User: The target is actin-related protein 2/3 complex subunit 5 from Oomycota, part of the machinery that branches actin filaments. The site is a mostly helical surface with adjoining loops, and the design is an 88-residue minibinder.

Target sequence: MGEDENSIAEEVQSRNSNVKRLLSERKNEEAVKASLSNPPVSSKNDSMKILNTQSILAAITACNKGEMQRAIESLTLEEEDTLMKYLTKLLATPSQSSLILDWHTKLSVKAGMGCIMRALTDRKTV

Starting binder: SSHMKIALFARLLMQIFAVKSKKYDSKDSLKDYVKVLKELMKFVIKNEKNGEIDEKKLDEFMEKIKKKYSKYLGNYNLEESLEEVAKQ

How do they meet?

Advisor: Every structure and change in binding here comes from computation, not measurement. The binder's first helix runs past target Pro94, Ala92, Leu91, Ile116 and Leu120. Its second lies along target Leu101, His104, Thr105 and Val109, and both reach target Met113. Each trial mutates the best binder so far, called the baseline.

User: How does p.Ile6Lys/p.Arg11Lys/p.Gln15Met/p.Phe17Ser compare with the start?

Advisor: It probably underperforms by a wide margin. Of these first-helix residues, Phe17 rests against target Met113, while the others only graze the target. The variant has no reliable predicted placement, so no single mutation can be blamed.

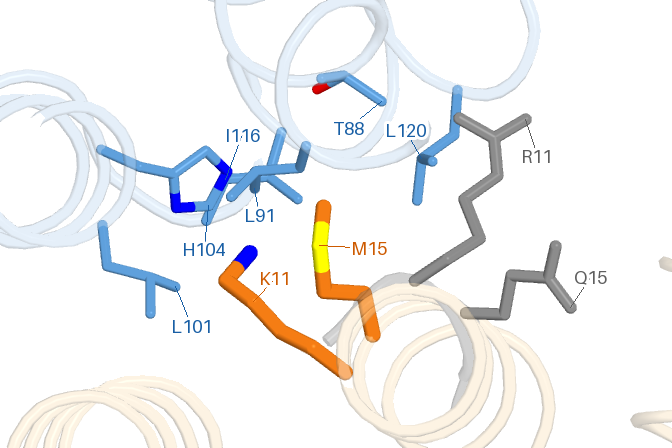
Binder p.Arg11Lys/p.Gln15Met near target Thr88 and Leu120, with old side chains gray, new ones orange and target residues blue. The close-ups each come from a single predicted structure, whose polar contacts are dashed; a bond that most other predictions lack is treated as absent in the text.

User: Can I order p.Phe17Ile without worrying about losing binding?

Advisor: No, predicted binding drops. Isoleucine loses the ring's contact with target Met113, and binder Met14 slips from target Thr88, Leu91 and His104. Despite gains elsewhere, the shorter side chain seems to seat the first helix less well.

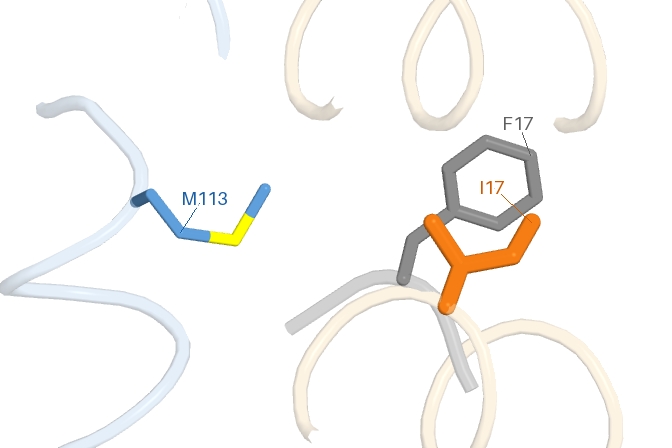
Binder p.Phe17Ile beside target Met113.

User: Is p.Leu30Ile tolerated without loss of affinity?

Advisor: No, predicted affinity falls sharply. In the second helix, isoleucine keeps leucine's contacts with target Ser108 and Met113 and adds Gly112, so local contacts don't explain the loss. Branching next to the backbone may shift the fit, since binder Met14 leaves target Leu91 and binder Ala18 leaves target Ile116.

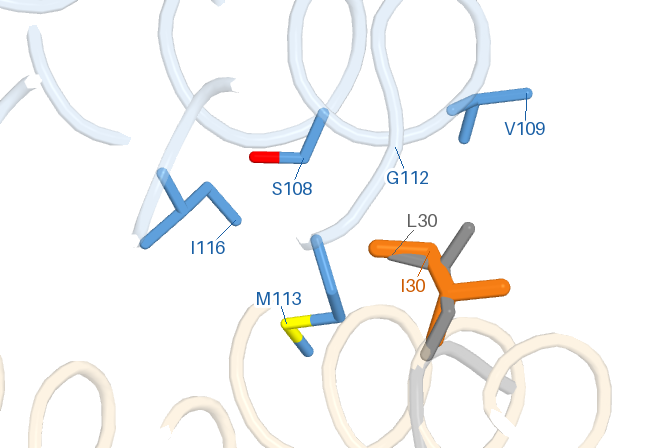
Binder p.Leu30Ile with target Ser108, Gly112 and Met113.

User: Suppose someone swaps in p.Ala7Glu. Is that an upgrade?

Advisor: No, it is a large predicted downgrade. Ala7, in the first helix, sits against target Ala92, and with glutamate no dependable complex emerges. This spot probably lacks room for a longer, charged side chain.

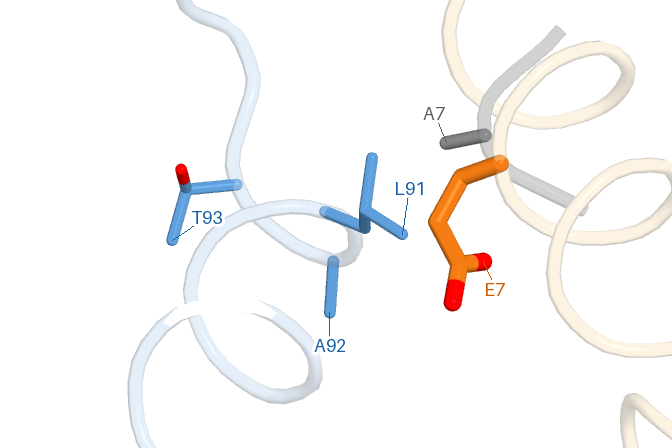
Binder p.Ala7Glu near target Leu91, Ala92 and Thr93.

User: Evaluate p.Ala18Phe against the baseline.

Advisor: It is expected to perform far worse. This first-helix alanine touches target Ile116, and phenylalanine also reaches Met113 and Met117. However, binder Leu30 and Tyr33 lose target Met113, and binder Met14 loses target His104. The ring appears to make its contacts by displacing its neighbours.

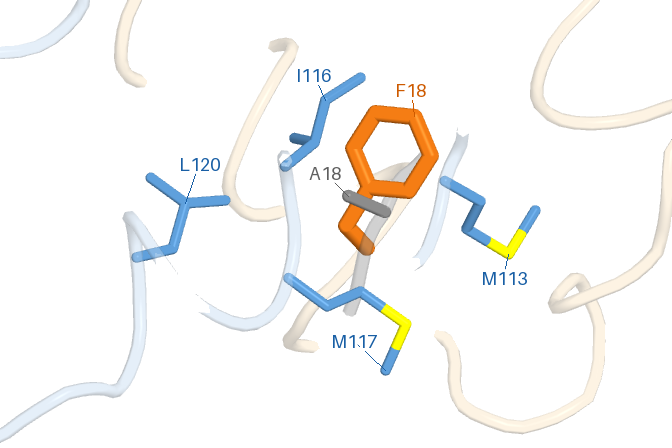
Binder p.Ala18Phe among target Met113, Ile116 and Met117.

User: Is p.Leu30Thr safe to order?

Advisor: No, binding is predicted to weaken. Leucine nestles against target Ser108 and Met113, which the smaller, polar threonine only skims. Like isoleucine, it branches near the backbone and costs the binder contacts with target Leu91 and Ile116, suggesting that leucine's shape matters. The contacts don't settle why threonine suffers less.

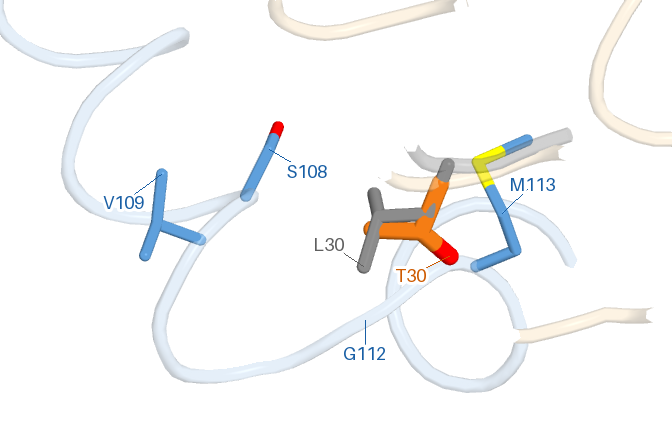
Binder p.Leu30Thr with target Ser108, Gly112 and Met113.

User: Does affinity survive p.Met41Lys?

Advisor: Yes, and predicted affinity even improves. Methionine in this second-helix position lies against target Leu101 and Asp102. Lysine's long carbon chain preserves both contacts, while its positive tip forms a salt bridge with Asp102. That apparently outweighs the like charge of nearby target Lys65. This variant becomes the baseline.

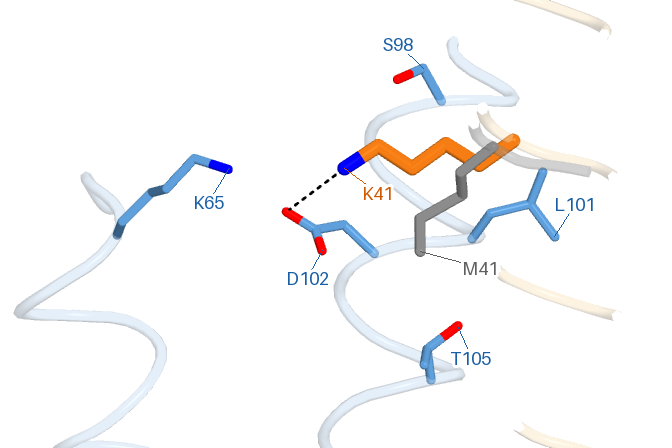
Binder p.Met41Lys near target Lys65, Leu101 and Asp102.

User: Would p.Met14His/p.Ser26Lys/p.Leu40Ala/p.Lys41Gln be an upgrade?

Advisor: No, it is a steep predicted downgrade, with no trustworthy bound arrangement. In the baseline, Met14 contacts target Thr88, His104, Ile116 and Leu120, Ser26 grazes target Met113, and Leu40 covers target Leu101. The mutations remove hydrophobic bulk and the charge that pairs with target Asp102, but their effects can't be separated.

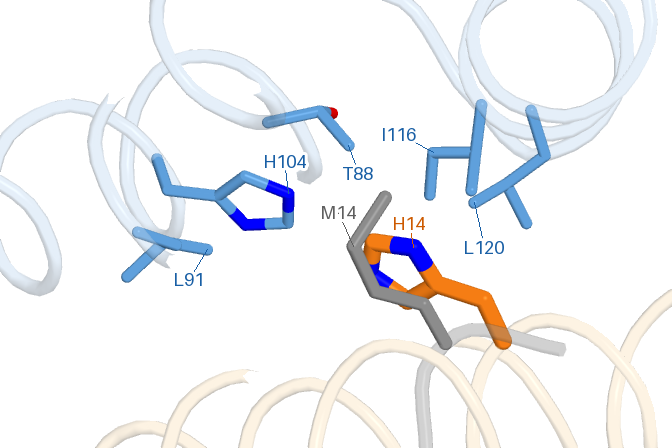
Binder p.Met14His among target Thr88, His104, Ile116 and Leu120.

User: How does p.Val34Asp fare against the baseline?

Advisor: It probably falls far short. This second-helix valine presses on target Val109, whereas aspartate hardly reaches it, and binder Leu37 loses target Thr105. A carboxylate is likely costly to shield from water beside this nonpolar side chain.

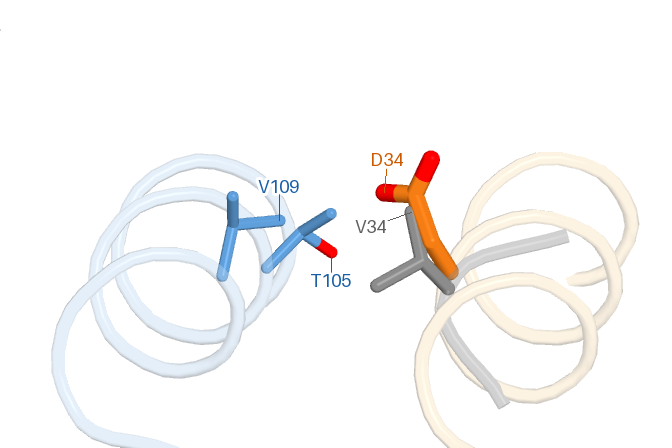
Binder p.Val34Asp beside target Thr105 and Val109.

User: Can I order p.Met14Tyr/p.Gln15Ile/p.Leu30Lys/p.Leu37Phe and expect to keep binding?

Advisor: No, predicted binding drops heavily. Baseline Met14 and Gln15 meet target Leu120, Leu30 meets target Ser108 and Met113, and Leu37 meets target His104 and Thr105. Added rings and charge may disrupt both helices' fit, but the variant's position is too uncertain to tell.

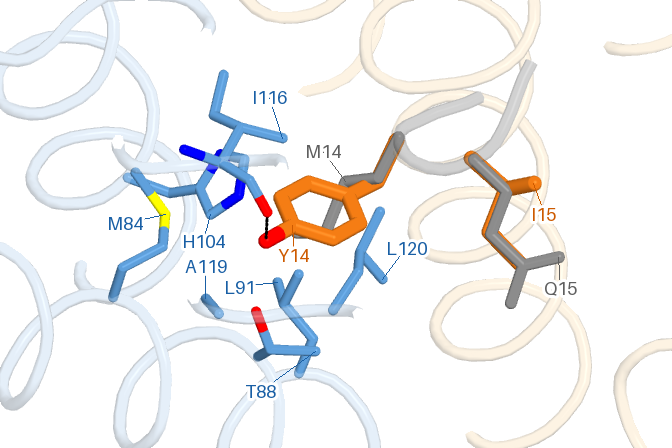
Binder p.Met14Tyr/p.Gln15Ile near target His104, Ile116 and Leu120.

User: Is p.Arg11Ser tolerated?

Advisor: Yes, with predicted affinity about unchanged. This first-helix arginine only brushes target Thr88 and Leu120, and serine makes no lasting contact, so little seems to be at stake. The baseline keeps Arg11.

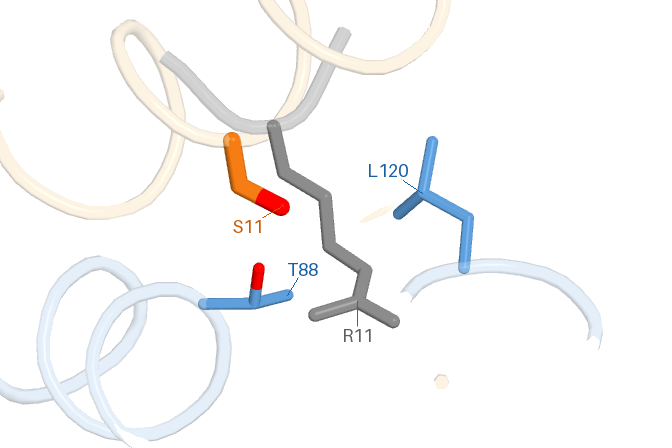
Binder p.Arg11Ser with target Thr88 and Leu120.

User: Suppose p.Met14Ala goes in. Does that help binding?

Advisor: No, the prediction is a major downgrade. Methionine stretches from the first helix to target Thr88, His104, Ile116 and Leu120, while alanine scarcely meets the last two. As a lone mutation, this suggests that filling that space matters greatly.

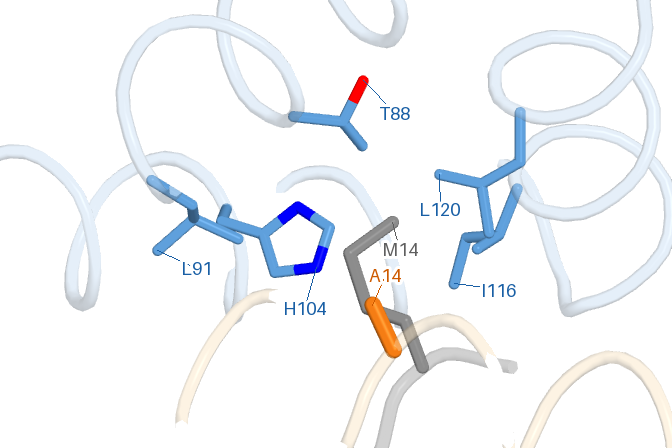
Binder p.Met14Ala among target Thr88, His104, Ile116 and Leu120.

User: Evaluate how p.Leu40Val affects the binder.

Advisor: It probably underperforms the baseline. Leucine in the second helix rests on target Leu101, and valine makes only glancing contact. Both are hydrophobic, so the likely problem is valine's shorter reach.

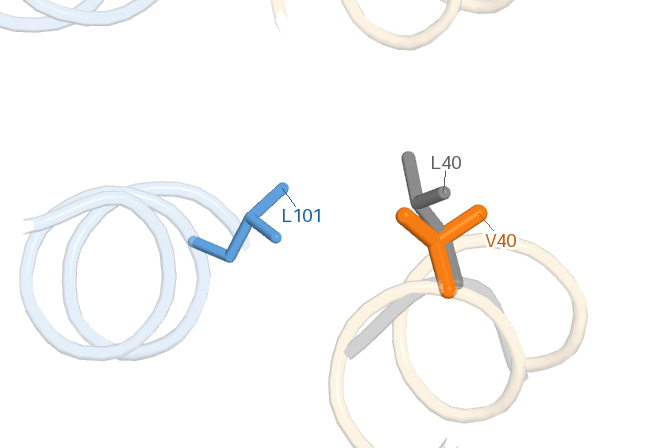
Binder p.Leu40Val beside target Leu101.

User: Can I order p.Ser26Glu without risking binding?

Advisor: Yes, predicted binding improves greatly. Early in the second helix, serine hardly reaches target Met113, whereas glutamate lies against it. The longer side chain presumably adds packing, and its negative charge may suit the start of that target helix, where backbone amides are exposed. Glu26 joins Lys41 in the baseline.

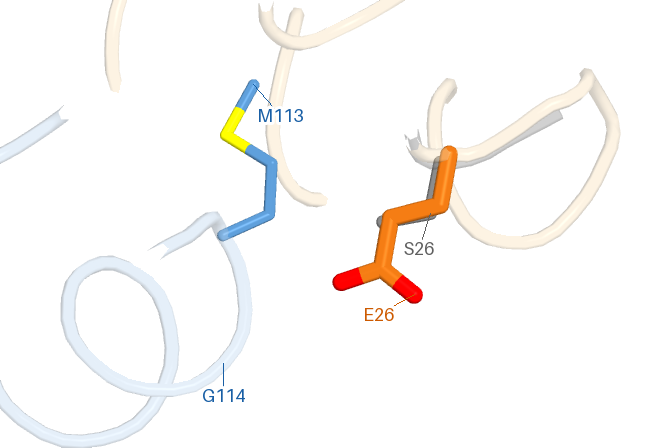
Binder p.Ser26Glu near target Met113 and Gly114.

User: Is p.Met14Arg/p.Glu26Lys/p.Lys41Gln/p.Glu48Ala tolerated without loss of affinity?

Advisor: No, a large loss is predicted, and no credible complex forms. The set puts charge where binder Met14 meets target Ile116 and Leu120, reverses the charge beside target Met113, and removes the salt bridge to target Asp102. Binder Glu48, in a loop, only skims target Ser95 and Ser97. Each mutation's share is unknown.

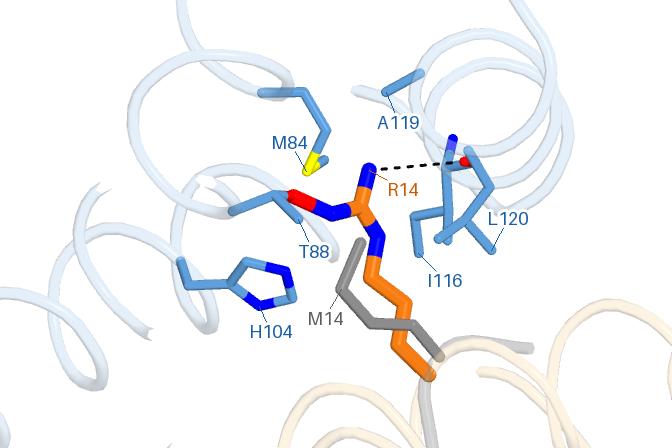
Binder p.Met14Arg among target Thr88, His104, Ile116 and Leu120.

User: Would swapping in p.His3Leu/p.Tyr33Val/p.Leu37Tyr/p.Glu48Asn be an upgrade?

Advisor: No, it is a severe computed downgrade that leaves the binder's placement unresolved. Baseline His3 touches target Pro94, Tyr33 hydrogen-bonds to target His104, and Leu37 lies against target His104 and Thr105, while Glu48 is peripheral. Valine cannot make that hydrogen bond and tyrosine may crowd position 37, though neither is tested alone.

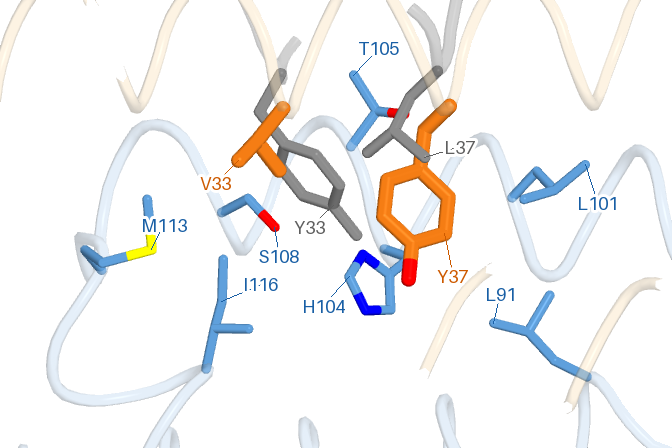
Binder p.Tyr33Val/p.Leu37Tyr near target His104, Thr105, Met113 and Ile116.

User: How does p.Ile45Asp compare with the baseline?

Advisor: It probably matches it. In the second helix, isoleucine's packing against target Ser98 gives way to a hydrogen bond from aspartate, and binder Lys41 also bonds to that serine. The new bonds may merely offset the lost packing and the cost of shedding water. Ile45 stays.

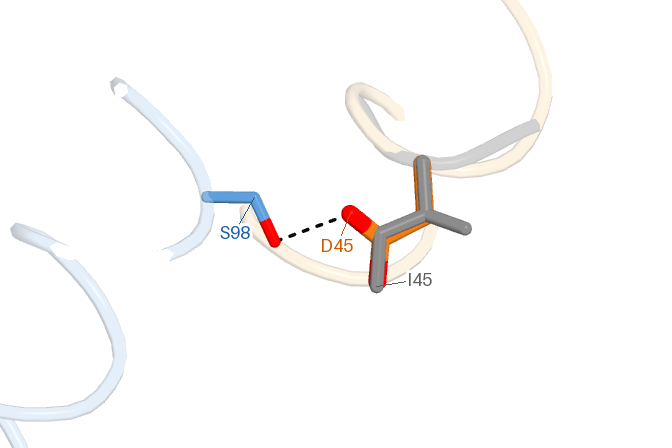
Binder p.Ile45Asp beside target Ser98.

User: Can I order p.His3Tyr/p.Ala10Val/p.Val19Lys/p.Ser29Val without losing binding?

Advisor: Yes, binding is expected to improve. In the first helix, Tyr3 keeps histidine's contact with target Pro94 and adds Ser95, and Val10 settles on target Leu91, which alanine only grazes. Position 19 still just brushes target Met117, and position 29, in the second helix, loses its faint touch on target Met113. Binder Glu26 gains a hydrogen bond to the Met113 backbone, and binder Val44 meets target Ser97. Added packing is a plausible cause, but no mutation is isolated. All four carry forward.

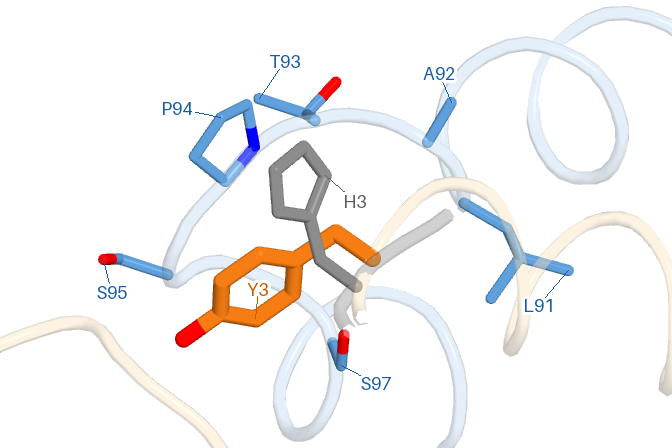
Binder p.His3Tyr near target Pro94, Ser95 and Ser97.

User: Which design is best overall?

Advisor: It is p.His3Tyr/p.Ala10Val/p.Val19Lys/p.Ser26Glu/p.Ser29Val/p.Met41Lys, which has a confidently modelled interface and is predicted to bind far better than the start.

Final binder: SSYMKIALFVRLLMQIFAKKSKKYDEKDVLKDYVKVLKELKKFVIKNEKNGEIDEKKLDEFMEKIKKKYSKYLGNYNLEESLEEVAKQ

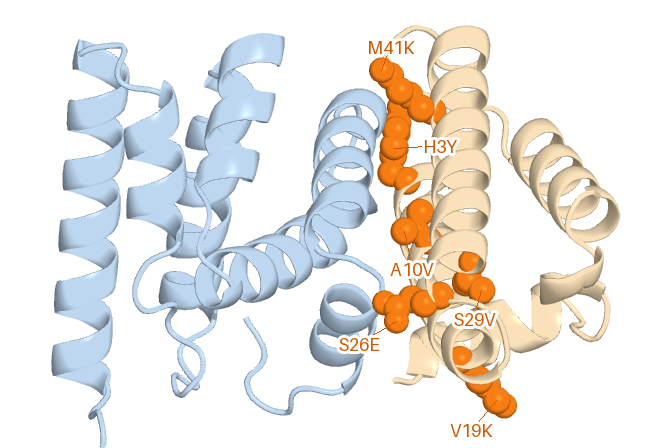
The whole final complex, with the target pale blue, the binder pale orange and side chains that differ from the start as orange spheres.

User: What does this target want from a binder?

Advisor: The predictions favor a closely fitted hydrophobic face across two helices. Binder Met14 supplies a long side chain for target His104, Ile116 and Leu120, Leu30 fits target Ser108 and Met113, Val34 covers target Val109, and Leu40 reaches target Leu101. Binder positions 7 and 18 appear to need small residues, and 17 prefers phenylalanine to isoleucine. Binder Tyr33 and Leu37 contact target His104, though their individual worth is untested.

Around that face, they favor glutamate at binder position 26, beside target Met113, and lysine at 41, paired with target Asp102. Binder Tyr3 and Val10 have support only as part of a group, while positions 11 and 45 accept the substitutions tried. The things to avoid are shortening the hydrophobic side chains, branching near the backbone at 30, bulk at 18, and negative charge at 7 or 34.